Researcher: The starting design is a 63-residue minibinder against a DUF3775 domain-containing protein from Gammaproteobacteria.

The target sequence is MLTLNVETTCRLIDLAKEFHAQEGVSFPDEPDNASGDWARQIVASHGGDKTFQEFKSIVEDLEPDQQQELVALLWLGREDYSLGEWQDALAQAADDWTPETAEYLVGHPLLANYLEKGLEQFGHRCNE

The binder sequence is SVRERNMAPLAWAVEQLIKYQKLLERVKRESGDEEAIKFARGKIEFYAKLIPIRIGYIKRANQ

Co-folded model of the target and the binder:
């Protein structure tokens, strides 16, 4: 049984999509015919990391056992565990738990896909 | 495989760190814009902290 709030998890998925899209931008070695304000354009287009700060705030507002469910859900979507192994995934997430759960999660460039796949195994979709 | 899926996020974090280190060097050389320097340094610090977190989880997952 998944005890995570599905709406909260879906918000985290949306924030992960935004974060990794922002972080996927490459910086050219040579500016084209840029005006010389290319550096400010990079900062303006990135939004100042507000996306991660909101993601982290939501994760840190969860109790540790809920943070452990998020990690186990990631592992389920990654196919490290099957749904029948859910309790084993939870036990391992509890053993590994640290306060840096948000950082661990966003360190996965496919986090959103993994969380979506994990939710689907529990019969949940974010855009239902 | 599980090992490959565990190692890919570490490689990604290292790639991001290198990307922002290169950005910082270029901004200092070509622009000097203080907000862009602060941005690049913040990103370097962020990804530098992610790497030990990833290593800790990889170590436990391989037990």
């Amino acid at each position: 049984m998944l005890t995570l709030n599905v709406e909260t998890t879906c918000r985290l998925i949306d924030l992960a999509k935004e974060f990794h899209a922002q972080e996927g931008v490459s910086f050219p070695d040579e500016p084209d015919n840029a005006s010389g304000d290319w550096a400010r354009q990079i900062v303006a287009s990135h939004g100042g990391d507000k996306t991660f700060q909101e993601f982290k705030s939501i994760v840190e507002d969860l109790e540790p056992d809920q943070q452990q469910e998020l990690v186990a859900l990631l592992w389920l979507g990654r196919e490290d565990y099957s749904l029948g192994e859910w309790q084993d995934a939870l036990a391992q997430a509890a053993d590994d738990w640290t306060p840096e759960t948000a950082e661990y999660l966003v360190g996965h460039p496919l986090l959103a896909n993994y969380l979506e796949k994990g939710l689907e195994q529990f019969g949940h979709r974010c855009n239902e | 495989s599980v090992r490959e899926r565990n190692m890919a996020p570490l490689a990604w974090a290292v790639e991001q760190l290198i990307k922002y280190q290169k950005l910082l060097e270029r901004v200092k050389r070509e622009s000097g814009d203080e907000e862009a320097i602060k941005f690049a340094r913040g990103k370097i610090e962020f990804y530098a902290k992610l790497i030990p977190i990833r290593i800790g989880y990889i170590k436990r997952a391989n037990q």

How does it sit?

Modeller: Two helices lie across the target. Binder L23 and V27 rest against a hydrophobic patch around target W38, while binder Y20, K43 and Y47 converge on target E23. Elsewhere, binder V2, R5 and N6 meet target R78 and D80, and binder I53, R54 and Y57 gather around target Y104. These structures, and every gain, loss or tie, are computed estimates rather than measurements.

Researcher: Is a mutant with L50K and Y57F predicted to bind more tightly or more loosely than the starting design?

Modeller: Far more loosely, by prediction, so the start remains the parent, our best design so far. There, binder L50 touches target E103, and binder Y57 lies against target W75, D96 and Y104. The mutant cannot be placed reliably, so contacts don't explain the loss, and neither change can be blamed alone.

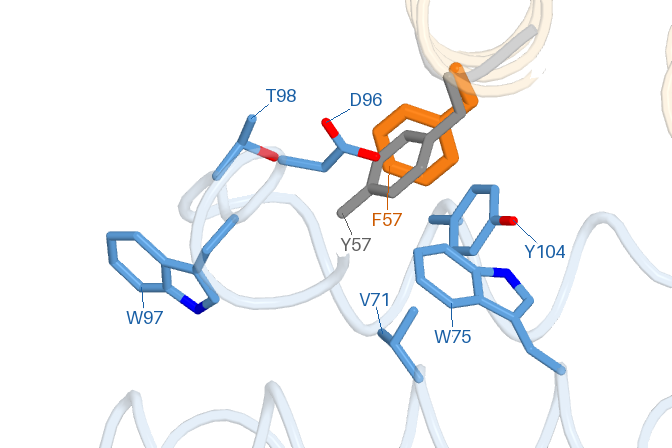
Y57F overlaid on the parent's pose near target W75, D96 and Y104, with the old side chain gray, the new one orange and target residues blue. The close-ups each come from a single predicted structure, whose polar contacts are dashed; the text follows the consensus of the predictions, so the two can differ.

Researcher: How does binding shift, if at all, with K19F?

Modeller: It is predicted to shift downward, so K19 stays. The lysine hydrogen-bonds to the backbone of target E23 and V25 and touches target F27. Phenylalanine contacts target F27, W38 and I42 but cannot make those bonds, and binder Y20 and L23 lose touch with that F27. The added hydrophobic contact apparently fails to repay these losses.

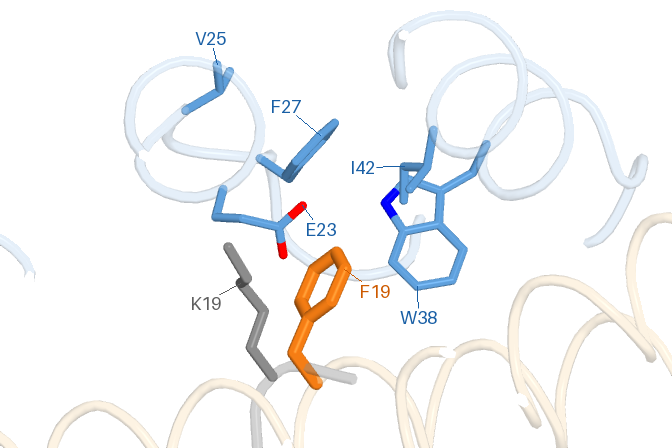
K19F near target E23, V25, F27, W38 and I42.

Researcher: Do V2R and N6D together hurt or help?

Modeller: They help predicted binding, and this mutant becomes the parent. Binder V2 only touches target D80, whereas arginine also reaches target W75 and forms a salt bridge with target D96. At binder position 6, a hydrogen bond to target R78 becomes a salt bridge, joined by a hydrogen bond to target Y104. Both changes pair opposite charges, but this mutant cannot divide the credit.

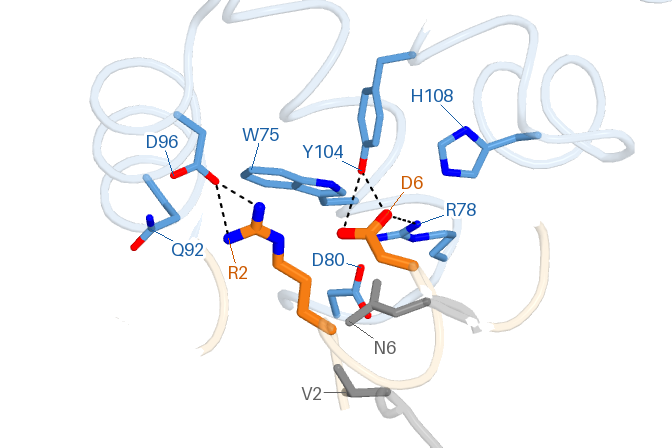
V2R and N6D near target W75, R78, D80, D96 and Y104, with the earlier binder overlaid on the mutant's pose.

Researcher: Does a mutant with K43A and R54D hold on more tightly?

Modeller: Seemingly not; its predicted grip loosens greatly, and the parent stands. Binder K43 normally pairs with target E23 and D49, while binder R54 hydrogen-bonds to target H108 and the backbone of target Y104 and G107. No dependable pose emerges for the mutant. Losing either set of bonds could be responsible.

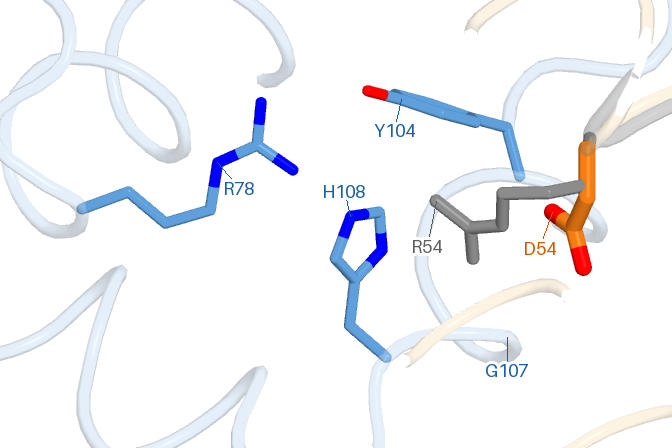
R54D overlaid on the parent's pose near target R78, Y104, G107 and H108.

Researcher: Is binding tighter or looser with Q16M?

Modeller: Neither; it is predicted to be about the same, so Q16 stays. The glutamine only grazes target E23, and methionine settles against it. Meanwhile, binder R5 loses a backbone hydrogen bond to target R78, and binder R60 its salt bridge with target D96. Closer packing here brings no evident net benefit.

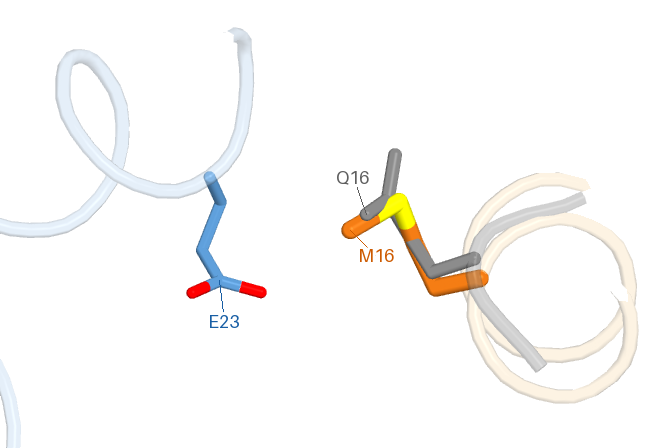
Q16M beside target E23.

Researcher: Does Y57W shift binding?

Modeller: The prediction shows no real shift, and the parent keeps tyrosine. Tryptophan retains the contacts with target W75, D96 and Y104, and its larger ring reaches target V71. Losses elsewhere, including the contact between binder I53 and target Y104, may offset that.

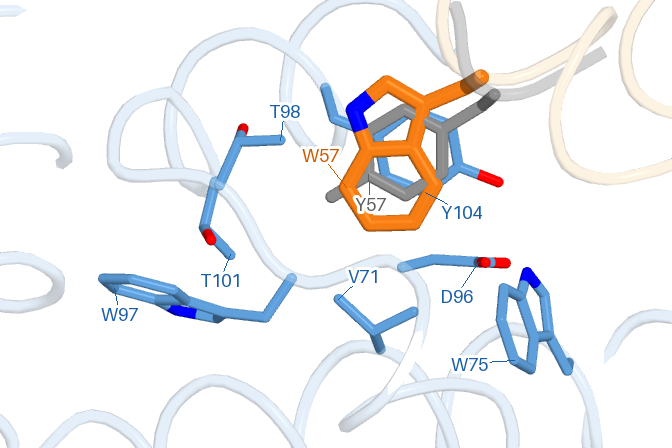
Y57W among target V71, W75, D96 and Y104.

Researcher: Does D6Q hurt or help?

Modeller: It hurts predicted binding, so D6 stays. Aspartate pairs with target R78 and hydrogen-bonds to target Y104, whereas the longer, neutral glutamine just brushes target R78 and D80. Binder R2 also loses its contacts with target W75 and D96. From this mutant alone, either length or charge could be the cause.

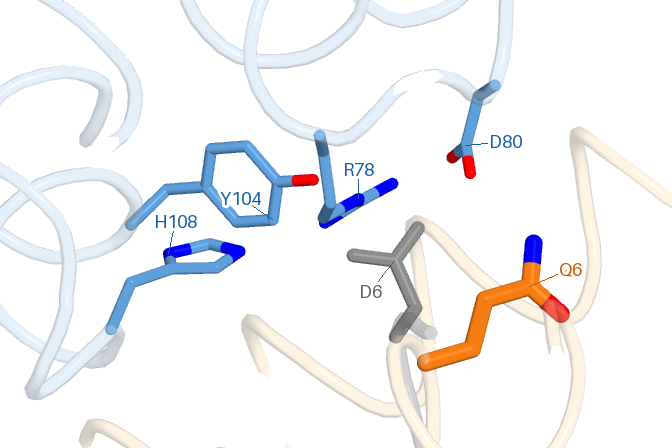
D6Q near target R78, D80 and Y104.

Researcher: Does the R54Q mutant hold on more tightly?

Modeller: Seemingly yes; its predicted grip tightens, and it becomes the parent. Binder R54 makes several hydrogen bonds but puts a positive charge near target R78. Glutamine gives up the bonds to target G107 and H108, yet still lies against target Y104 and bonds to its backbone. Relief from repulsion plausibly outweighs the lost bonds.

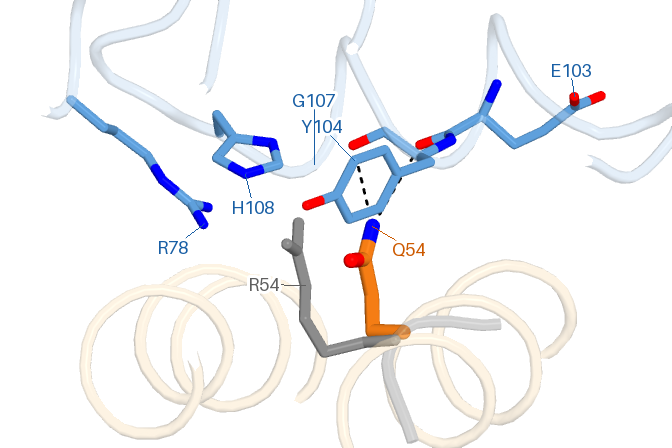
R54Q near target R78, Y104, G107 and H108.

Researcher: Does D6N bind more tightly or more loosely than this parent?

Modeller: Neither; it is expected to bind about as well, and D6 is retained. Asparagine replaces the salt bridge to target R78 with a hydrogen bond. Since glutamine fares worse, a short polar side chain seems to matter more than charge. This reversal also hints that V2R supplies much of the earlier paired gain, although the parent now differs.

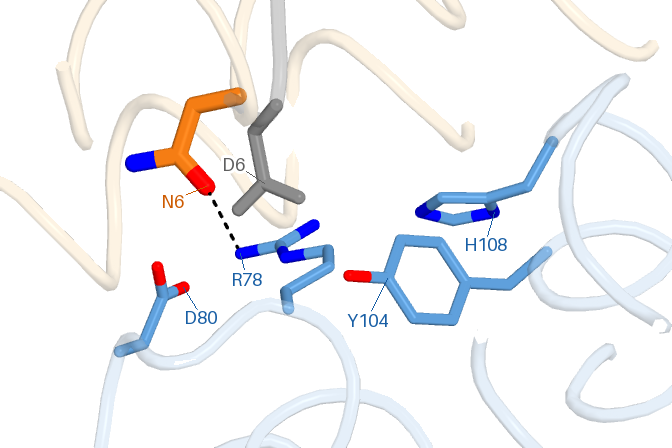
D6N near target R78, D80 and Y104.

Researcher: How does binding shift with F46Y and Q54E?

Modeller: Downward in the prediction, so neither is kept. Binder F46 touches target F19 and F52, but the more polar tyrosine keeps only the latter. Glutamate at binder position 54 still touches target Y104 but lacks the amide that donates a hydrogen bond to its backbone. Either change could account for the decline.

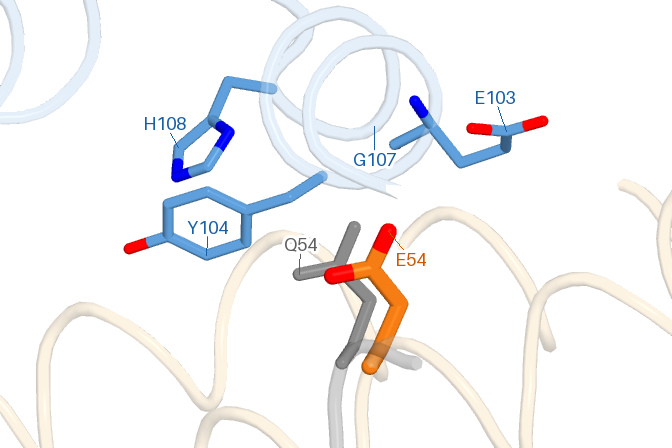
Q54E near target E103, Y104, G107 and H108.

Researcher: Do V14I and F39L hurt or help?

Modeller: Neither, as computed, and the parent is unchanged. Binder position 14 has no lasting contact with the target as valine or isoleucine. Leucine at binder position 39 meets target V43 and H46 just as phenylalanine does, suggesting that an aromatic ring is dispensable there.

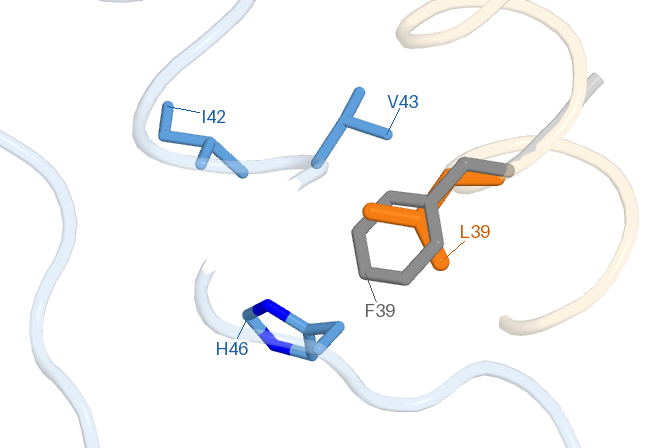
F39L beside target I42, V43 and H46.

Researcher: Does E30I give a firmer hold?

Modeller: Seemingly not; the modelled grip stays similar, so binder E30 remains. The glutamate skims target P31 and W38, while isoleucine rests on target A34 instead. This looks like an exchange of minor contacts.

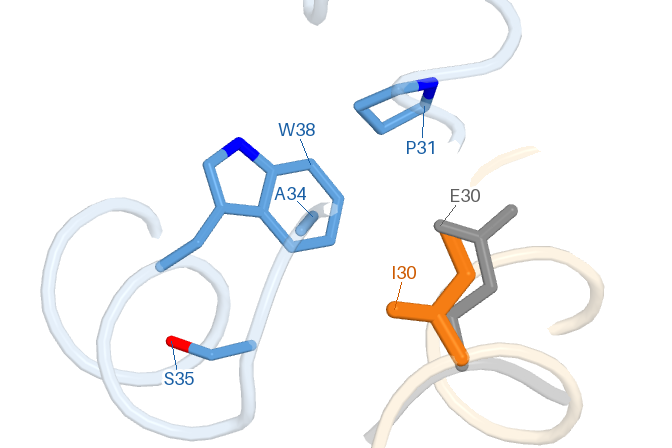
E30I near target P31, A34 and W38.

Researcher: On the current parent, does Y57W bind more tightly or more loosely?

Modeller: More tightly, by prediction, and it becomes the parent. Here binder Y57 touches only target D96 and Y104, and tryptophan adds target V71 and W75. In the earlier parent, which lacks R54Q, tyrosine already reaches that W75, so the larger ring may now have more to add. A change that is neutral in one sequence can matter in another.

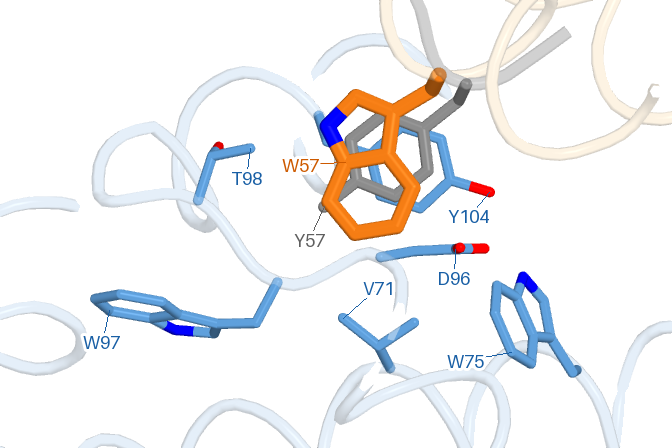
Y57W among target V71, W75, D96 and Y104.

Researcher: Which way, if any, does R60Y move binding?

Modeller: Predicted binding moves downward, so R60 stays. Both side chains lie against target D96, but only arginine hydrogen-bonds to its backbone. With the other contacts unchanged, that bond is a likely cause, perhaps along with the loss of positive charge beside an acidic residue.

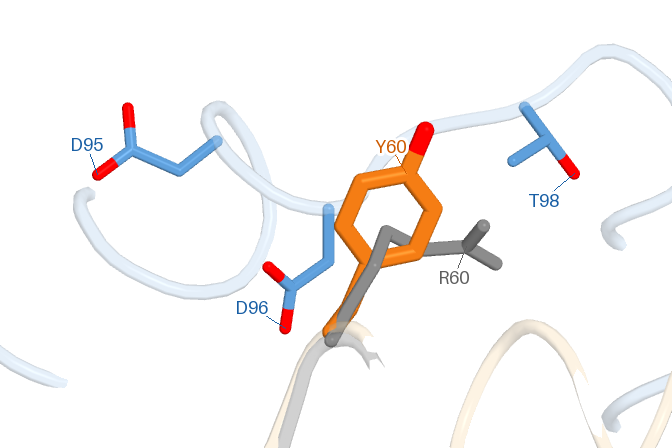
R60Y beside target D95, D96 and T98.

Researcher: Does D6W help or hurt?

Modeller: It is predicted to hurt, and is dropped. Tryptophan touches target W75 but forfeits aspartate's salt bridge to target R78 and hydrogen bond to target Y104. Binder R2 also comes away from target W75 and D80. As with glutamine, a larger side chain appears to lose its own polar partners and disturb its neighbour.

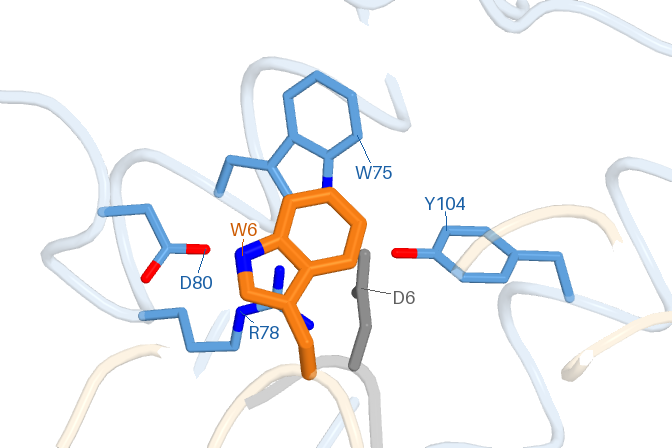
D6W near target W75, R78, D80 and Y104.

Researcher: Does a mutant with A13I and E25D hold on more tightly?

Modeller: Seemingly not; its predicted grip is similar, so the parent stands. Isoleucine at binder position 13 reaches target G107, which alanine does not, but binder P9 loses contact with that same glycine, so one contact may simply replace another. Binder position 25 makes no consistent target contact with either acid.

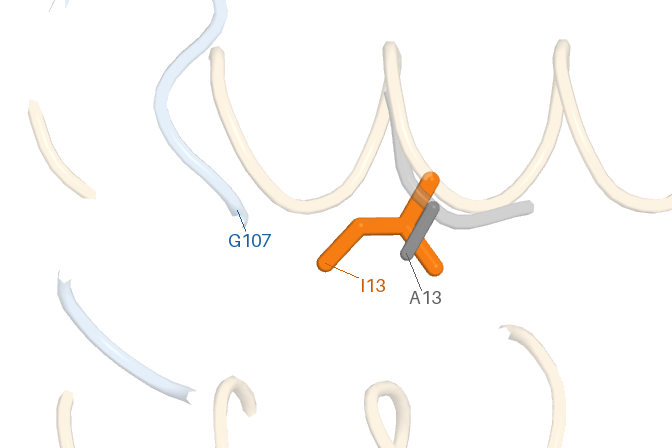
A13I beside target G107.

Researcher: Which design is best overall?

Modeller: The one carrying V2R, N6D, R54Q and Y57W. It is predicted to bind far better than the start, and its interface is modelled with confidence.

Its sequence is SRRERDMAPLAWAVEQLIKYQKLLERVKRESGDEEAIKFARGKIEFYAKLIPIQIGWIKRANQ

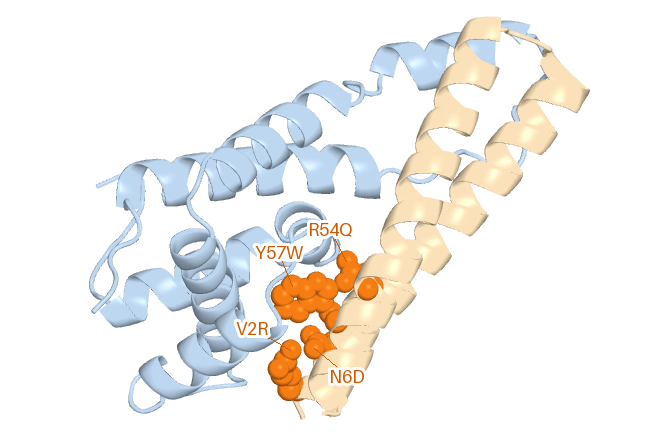
The whole final complex, with the target pale blue, the binder pale orange and the side chains changed by V2R, N6D, R54Q and Y57W as orange spheres.

Researcher: What does this target want from a binder?

Modeller: Around target W75, R78, D96 and Y104, the predictions favor a short polar residue at binder position 6, a neutral hydrogen-bond donor at 54 and, alongside that glutamine, tryptophan at 57. Arginine at binder position 2 probably contributes by reaching target D96. The predictions also favor keeping binder K19 and R60, whose bonds to the target backbone are lost with the aromatic replacements.

The rest of the modelled interface relies on hydrophobic contacts from binder W12, L23, V27, F39 and F46, and on binder Y20, K43 and Y47 around target E23, though none is tested alone. The predictions argue against larger side chains at binder position 6 and a positive charge at 54, near target R78. Acids at 54 and lysine at 50 also warrant caution, although each appears only alongside a second change.